The starting design is a 70-residue, three-helix minibinder that sits against a mostly helical surface of its target, a group-specific protein from Bacillaceae.

Starting design: SEEEERLRKRFIELAIKFYTLVYEKFKKQGASEEQLQYFSRAMQHFVSFGENNTPDQNAVKLFELMIKLQ

Target: MKYYIASSFQNKENVQAVSQYLFSKGHVNTYDWTLNERANTVDQLERIGTLEKQAVADCDLFILYLPGGKGSHVELGLALAYGKKVLIYREKAFSPEEASSFYYVEGVNHVFGDLEKLFKLF

Predicted structure:
Amino acid sequence: MKYYIASSFQNKENVQAVSQYLFSKGHVNTYDWTLNERANTVDQLERIGTLEKQAVADCDLFILYLPGGKGSHVELGLALAYGKKVLIYREKAFSPEEASSFYYVEGVNHVFGDLEKLFKLF
Amino acid sequence: SEEEERLRKRFIELAIKFYTLVYEKFKKQGASEEQLQYFSRAMQHFVSFGENNTPDQNAVKLFELMIKLQ
């Protein structure tokens, strides 16, 4: 299965662990943005944005690892528009005030708890 | 400190164990040379990280979990 994980840079290490586990189960990351250096030119941003857009289009499963950032929520919008299966992961449950209405549309599934709960789905 | 050294040694030990298990599993299943080289390089990366840094308890616990679920 091909997957893409959207999150924020503060979750980099945990996202890397999820990717290593999914690779150990035979899954393929469509683009590992955790390997990126900080982008600080328009040309670098264009290249990374193009790669991320294509990676979302190519995946079978879009994983949103919360808490995310603005970029990860743009990517959620792309995944929904492409008709992708979406899995939202968060260690702690969130209140409706912390959530987006797009978390609850058709095709979006949720996992809460320790990373073991996420890993056991694969 | 002694605690930091214990964490480094444990992290390196678990990284080697995890990637050895995964490498052997994929080799037995007929994985491509590219996939096998990925796991070999990943092992080298995490061993080097443990040699040059102090991983926290969460990093150690994640490797333990990943090994348990193989």
């Amino acid at each position: 299965m091909k997957y893409y994980i959207a999150s924020s840079f503060q979750n980099k290490e945990n996202v890397q662990a999820v990717s290593q586990y999914l690779f150990s189960k035979g899954h393929v990351n469509t683009y590992d943005w955790t390997l990126n250096e900080r982008a600080n030119t328009v040309d670098q941003l264009e290249r990374i944005g193009t790669l991320e857009k294509q990676a979302v289009a190519d995946c079978d499963l879009f994983i949103l690892y919360l808490p995310g950032g603005k970029g990860s929520h743009v990517e959620l919008g792309l995944a929904l528009a492409y008709g992708k299966k979406v899995l939202i992961y968060r260690e702690k449950a969130f209140s409706p005030e912390e959530a987006s209405s797009f978390y609850y549309v058709e095709g979006v599934n949720h996992v809460f708890g320790d990373l073991e709960k996420l890993f056991k789905l694969f | 400190s002694e605690e930091e050294e214990r964490l480094r040694k444990r992290f390196i030990e678990l990284a080697i164990k995890f990637y050895t298990l995964v490498y052997e599993k994929f080799k037995k299943q007929g994985a491509s040379e590219e996939q096998l080289q990925y796991f070999s390089r990943a092992m080298q990366h995490f061993v080097s990280f443990g040699e040059n840094n102090t991983p926290d308890q969460n990093a150690v616990k994640l490797f333990e979990l990943m090994i348990k679920l193989q």

All structures and effects on binding described here are computed predictions, not measurements.

Binder helix 1 gathers Phe18, Val22, Lys25 and Phe26 around target Ser24, while its Tyr19 hydrogen-bonds to target Gln20. Helix 2 sets Tyr38 and Phe39 against target Phe23, and reaches Gln20 through Phe46 and a Tyr38 hydrogen bond. Helix 3 lays Leu65, Met66 and Leu69 over the patch around target Tyr21 and Phe119, and its Lys68 forms a salt bridge with target Glu116. Each step mutates the current lead, meaning the best design so far.

## Step 1: Leu62→Trp

Binder Leu62, in helix 3, only grazes target Asn14, Ala17 and Leu115. Should tryptophan be adopted, the target is expected to be held far more weakly, so the starting design stays. No reliable bound arrangement emerges, possibly because the bulky indole does not fit between the helices.

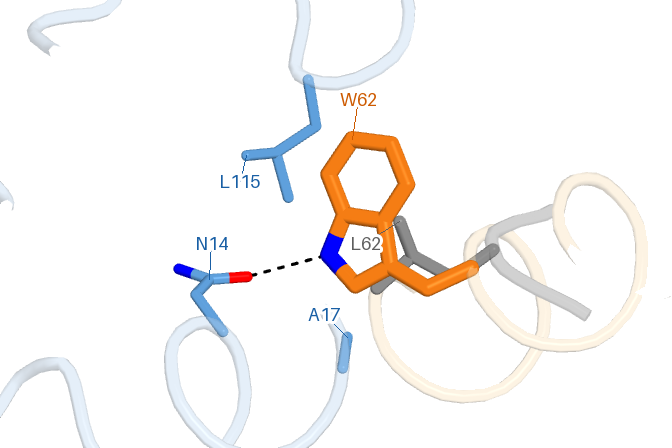
Leu62→Trp, with the old side chain in gray, the new one in orange, and target Asn14, Ala17 and Leu115 in blue. Dashes in these pictures mark polar contacts in a single prediction; the discussion ignores those that don't recur across predictions.

## Step 2: Phe39→Val

Binder Phe39, in helix 2, rests against target Phe23. With valine, predicted binding improves, and the variant becomes the current lead.

Val39 still meets Phe23. Binder Phe26 trades target Gly26 for Phe23, binder Asn58 gains a hydrogen bond to target Asn14, and binder Leu62 settles against target Ala17. The smaller side chain probably lets the whole binder seat more closely.

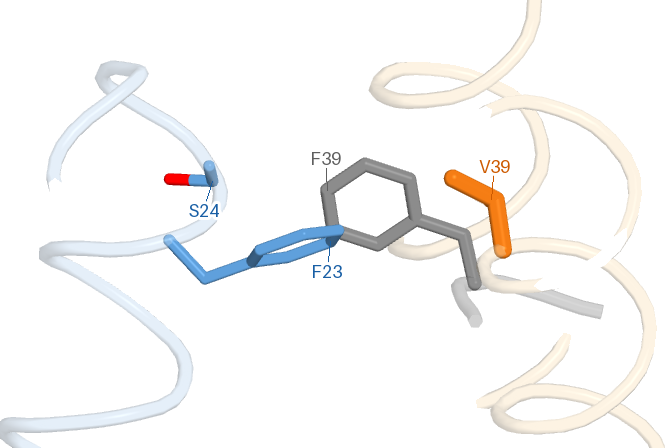
Phe39→Val beside target Phe23 and Ser24.

## Step 3: Leu69→Ile

Binder Leu69, in helix 3, contacts target Tyr21, Phe119 and Lys120, and its backbone hydrogen-bonds to target Lys25. Of the current lead and the isoleucine variant, the better predicted binder is by far the lead. The variant cannot be placed with confidence, suggesting that branching nearer the backbone suits this aromatic patch poorly.

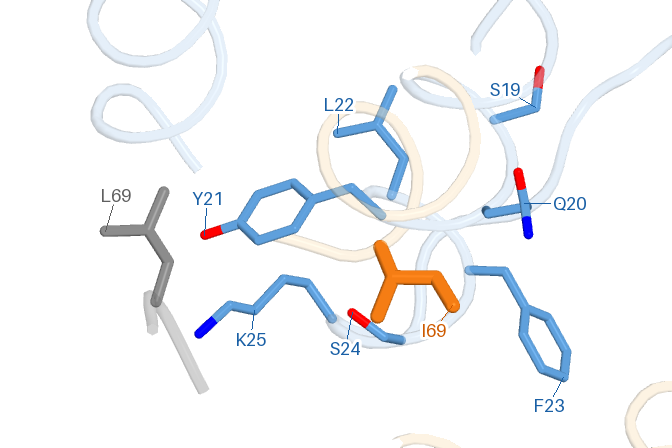
Leu69→Ile, overlaid on the lead's pose, with target residues Ser19 through Lys25.

## Step 4: Phe63→Asn

Binder Phe63, in helix 3, makes no persistent target contact. The asparagine variant is modelled to bind far less tightly than the current lead, and its position is uncertain. Interface contacts do not explain this; the ring may support the binder's own hydrophobic core.

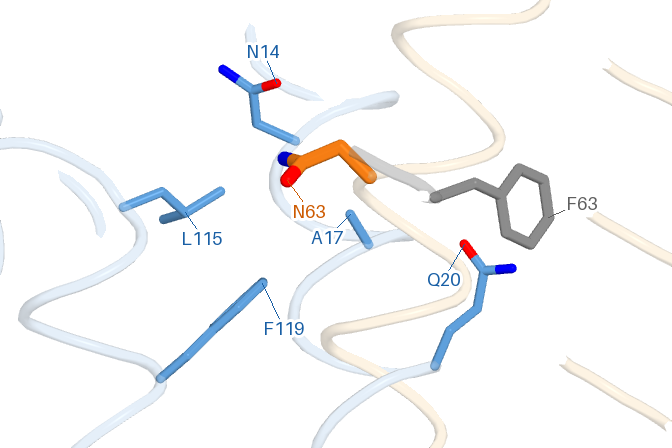
Phe63→Asn, overlaid on the lead's pose, with target Asn14, Ala17, Gln20, Leu115 and Phe119.

## Step 5: Gln70→His

Gln70, the binder's last residue, hydrogen-bonds to target Ser24. Histidine sharply reduces predicted affinity and leaves no well-defined complex. Its rigid ring may be unable to reproduce the hydrogen bond made by a flexible glutamine.

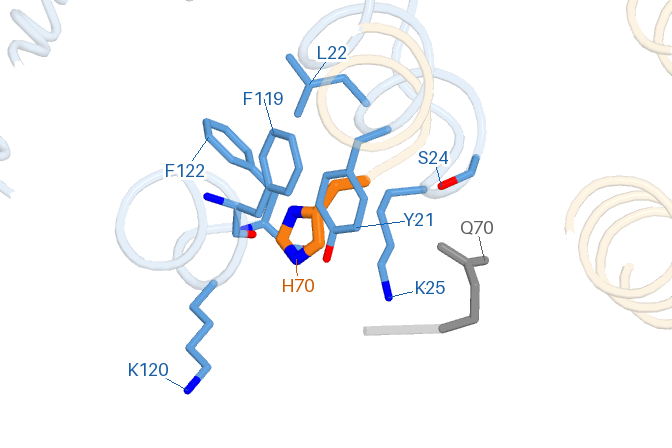
Gln70→His, overlaid on the lead's pose, with target residues including Tyr21, Ser24 and Lys25.

## Step 6: Leu65→Lys

Binder Leu65, in helix 3, lies against target Glu116 and Phe119. In the lysine variant, predicted recognition of the target is poorer than in the current lead. Lys65 exchanges those contacts for a salt bridge with target Asp114, which apparently does not repay the lost nonpolar packing.

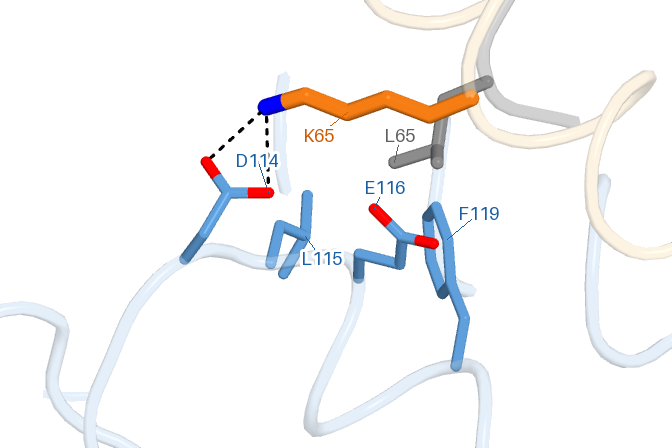
Leu65→Lys near target Asp114, Leu115, Glu116 and Phe119.

## Step 7: Phe26→Met

Binder Phe26, in helix 1, now covers target Phe23 and Ser24. Should methionine replace it, the target is expected to be held much more weakly. The variant has no dependable binding geometry. A flexible chain is probably a poor substitute for a flat ring beside Phe23.

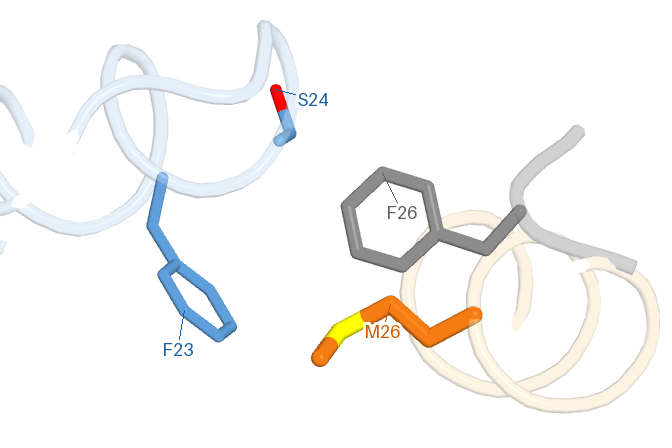
Phe26→Met with target Phe23 and Ser24.

## Step 8: Leu65→Glu

This mutation puts an acid where binder Leu65 meets target Glu116 and Phe119. Computed binding is greatly weakened relative to the current lead, with no clear docking position. Like lysine, glutamate presumably sacrifices nonpolar packing, and it may also repel target Asp114 and Glu116.

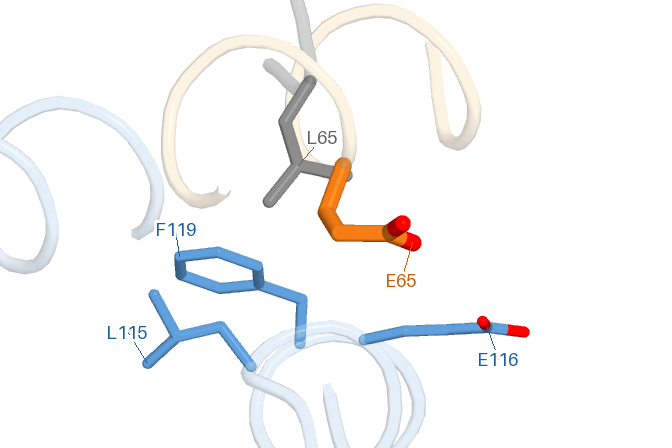
Leu65→Glu beside target Leu115, Glu116 and Phe119.

## Step 9: Leu69→Phe

An aromatic ring replaces binder Leu69 against target Tyr21, Phe119 and Lys120. Of the two designs, the current lead is predicted to be much the better binder. The variant's placement is unresolved. Together with isoleucine, this suggests that the site selects for leucine's shape as well as its hydrophobicity.

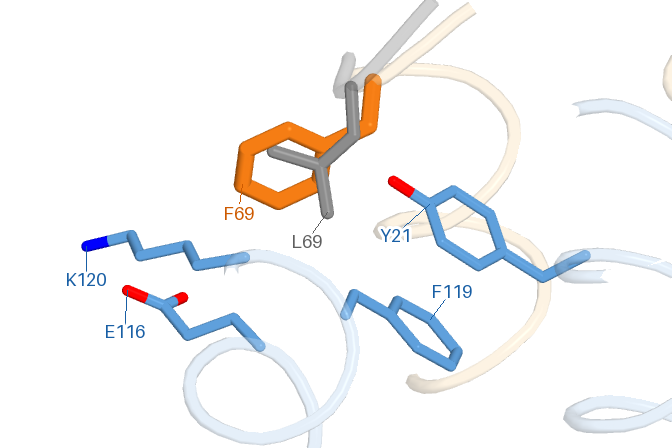
Leu69→Phe with target Tyr21, Glu116, Phe119 and Lys120.

## Step 10: Leu65→Phe

Binder Leu65, next to target Glu116 and Phe119, becomes larger while staying nonpolar. The variant is predicted to bind far less tightly than the current lead and yields no trustworthy complex. The ring may crowd Phe119, so size appears to matter here alongside polarity.

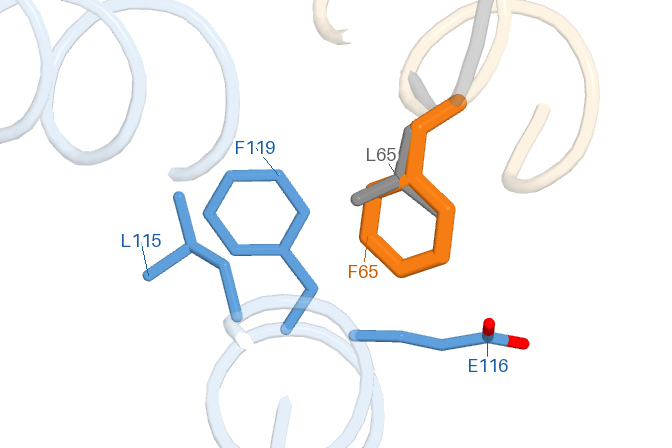
Leu65→Phe, overlaid on the lead's pose, with target Leu115, Glu116 and Phe119.

## Step 11: Ala42→Arg

Binder Ala42, in helix 2, has no consistent contact with the target. Arginine greatly enhances predicted affinity, and the current lead becomes Phe39→Val/Ala42→Arg.

Arg42 lies against target Phe23. Its long chain and flat guanidinium group probably cover aromatic surface that alanine cannot reach. Elsewhere, binder Asp56 now sits near target Glu13, which is also negatively charged.

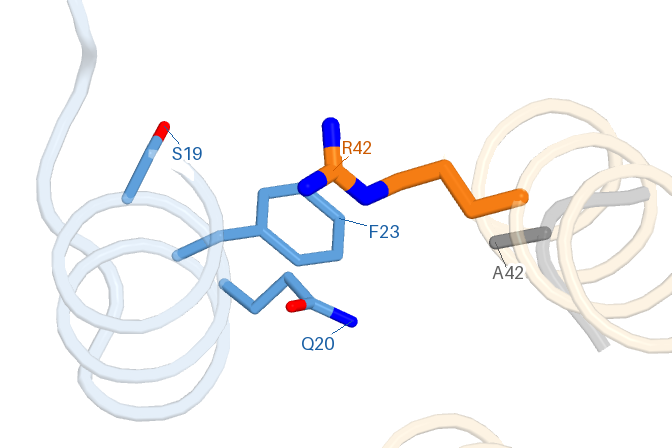
Ala42→Arg near target Ser19, Gln20 and Phe23.

## Step 12: Asp56→Lys

This mutation reverses the charge of binder Asp56, in the loop close to target Glu13. Predicted recognition is far poorer than in the current lead, and no convincing bound arrangement remains. The contacts do not explain this, since lysine should relieve the repulsion. Aspartate may instead help stabilize the start of helix 3, where negative charge is generally favorable.

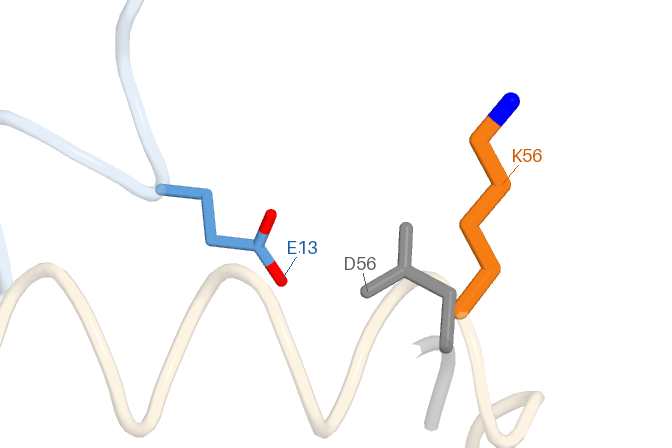
Asp56→Lys, overlaid on the lead's pose, with target Glu13.

## Step 13: Tyr19→Ser

Binder Tyr19, in helix 1, hydrogen-bonds to target Gln20. Should serine be adopted, the target is expected to be held far more weakly. The variant cannot be positioned reliably. Serine keeps a hydroxyl but is probably too short to deliver it to Gln20, and removing the ring may leave a cavity.

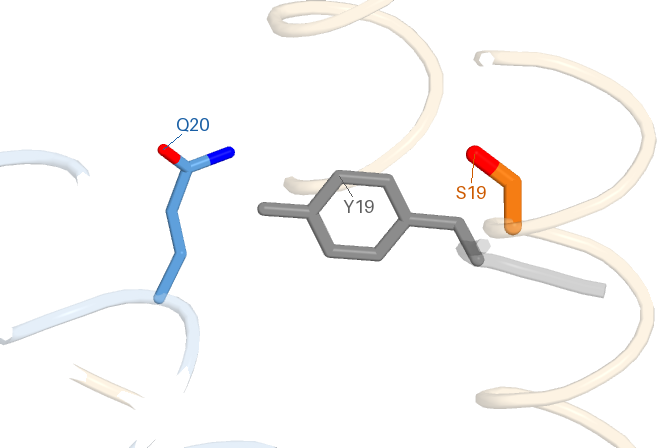
Tyr19→Ser, overlaid on the lead's pose, with target Gln20.

## Step 14: Met66→Thr

Binder Met66, in helix 3, spans target Ala17, Gln20, Tyr21 and Phe119. With threonine, computed binding is greatly weakened relative to the current lead.

Thr66 keeps only Ala17 and Phe119. Binder Tyr19 and Phe46 also lose their interactions with target Gln20, and binder Lys68 loses its salt bridge with target Glu116. Methionine's reach seems to hold the neighboring contacts in register.

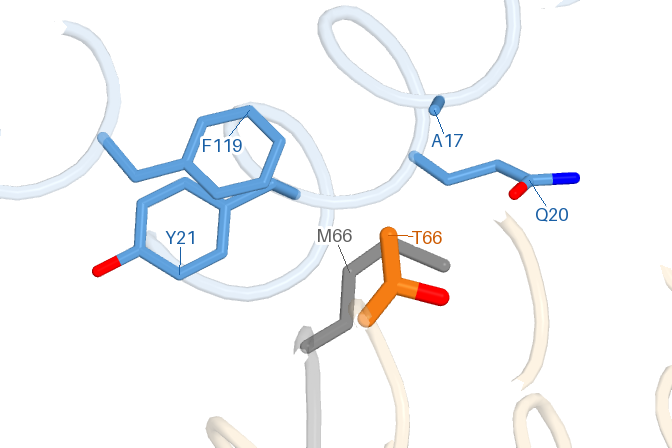
Met66→Thr with target Ala17, Gln20, Tyr21 and Phe119.

## Step 15: Asn58→Gln

Binder Asn58, early in helix 3, now hydrogen-bonds to target Glu13 and Asn14. Between the current lead and the glutamine variant, the prediction strongly favors the lead. The variant's binding geometry is uncertain; an extra methylene likely carries the amide past its partners.

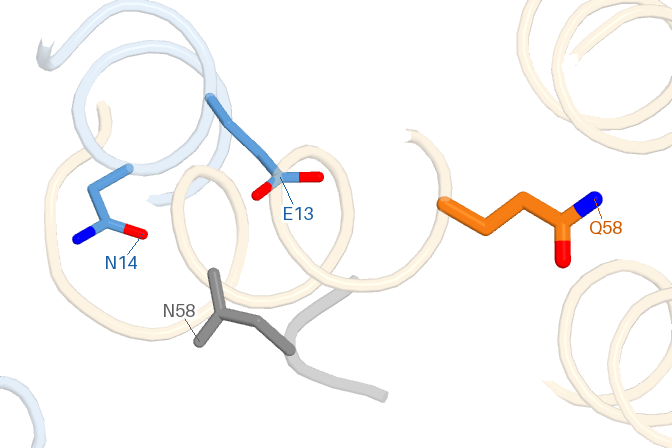
Asn58→Gln, overlaid on the lead's pose, with target Glu13 and Asn14.

## Step 16: Gln70→Trp

A large aromatic residue replaces binder Gln70, the terminal hydrogen-bond partner of target Ser24. The variant is modelled to bind far less tightly than the current lead.

Trp70 touches Ser24 without the hydrogen bond. Binder Leu69 gains contact with target Glu116 but loses its backbone bond to target Lys25, while binder Tyr19 loses its bond to target Gln20 and binder Met66 leaves target Ala17. As with histidine, a ring seems unable to stand in for the flexible amide.

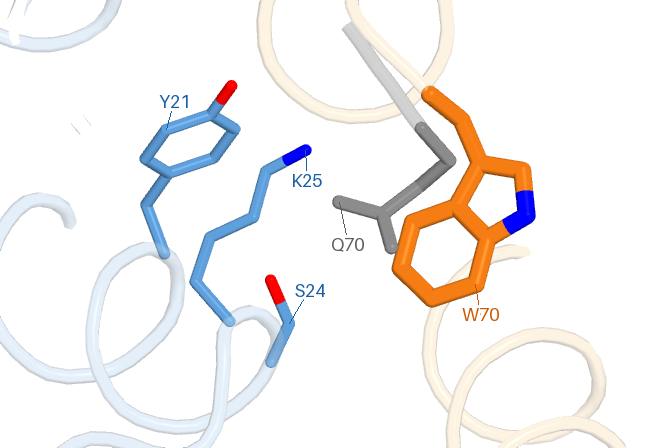
Gln70→Trp beside target Tyr21, Ser24 and Lys25.

## Step 17: Tyr38→Glu

In the current lead, binder Tyr38 of helix 2 leans on target Phe23. Glutamate enhances predicted affinity, and the mutation is kept.

Glu38 still contacts Phe23, and binder Arg42 gains a hydrogen bond to target Gln20. Binder Leu69 picks up target Glu116 while losing its backbone bond to target Lys25. Sitting a helical turn from Arg42, the acid may help orient the arginine toward Gln20.

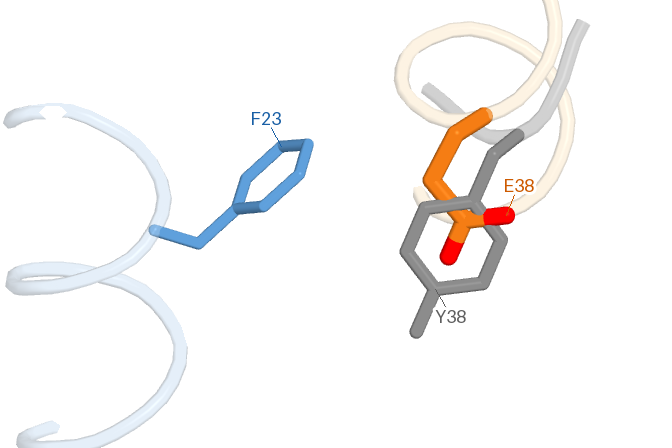
Tyr38→Glu next to target Phe23.

## The final design

The best design overall is Tyr38→Glu/Phe39→Val/Ala42→Arg. It is predicted to bind far better than the starting design, and its interface is modelled with confidence.

Final design: SEEEERLRKRFIELAIKFYTLVYEKFKKQGASEEQLQEVSRRMQHFVSFGENNTPDQNAVKLFELMIKLQ

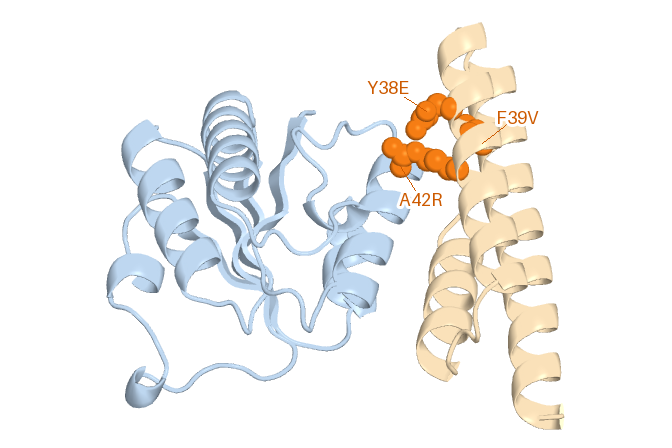
The final complex, with the target in pale blue, the binder in pale orange, and the side chains of Tyr38→Glu/Phe39→Val/Ala42→Arg as orange spheres.

## What the target wants

The predictions favor closely fitted aliphatic side chains over target Tyr21 and Phe119: leucine at binder positions 65 and 69, and the long methionine at 66. Binder Lys68 borders this patch with a salt bridge to target Glu116, although no mutation tests its contribution.

Around target Phe23, they favor an aromatic ring at binder position 26, a compact valine at 39 and a long arginine at 42, with glutamate at 38 once that arginine is present. All the predicted gains come from this face of helix 2. Polar contacts appear to need the right reach, with binder Tyr19 meeting target Gln20, binder Asn58 meeting target Glu13 and Asn14, and binder Gln70 meeting target Ser24.

On the binder, the predictions disfavor rings at 62, 65, 69 and 70, charge at 65, β-branching at 66 and 69, and a shorter side chain at 19 or a longer one at 58. They also favor keeping Phe63 and Asp56, whose value is not evident from their target contacts.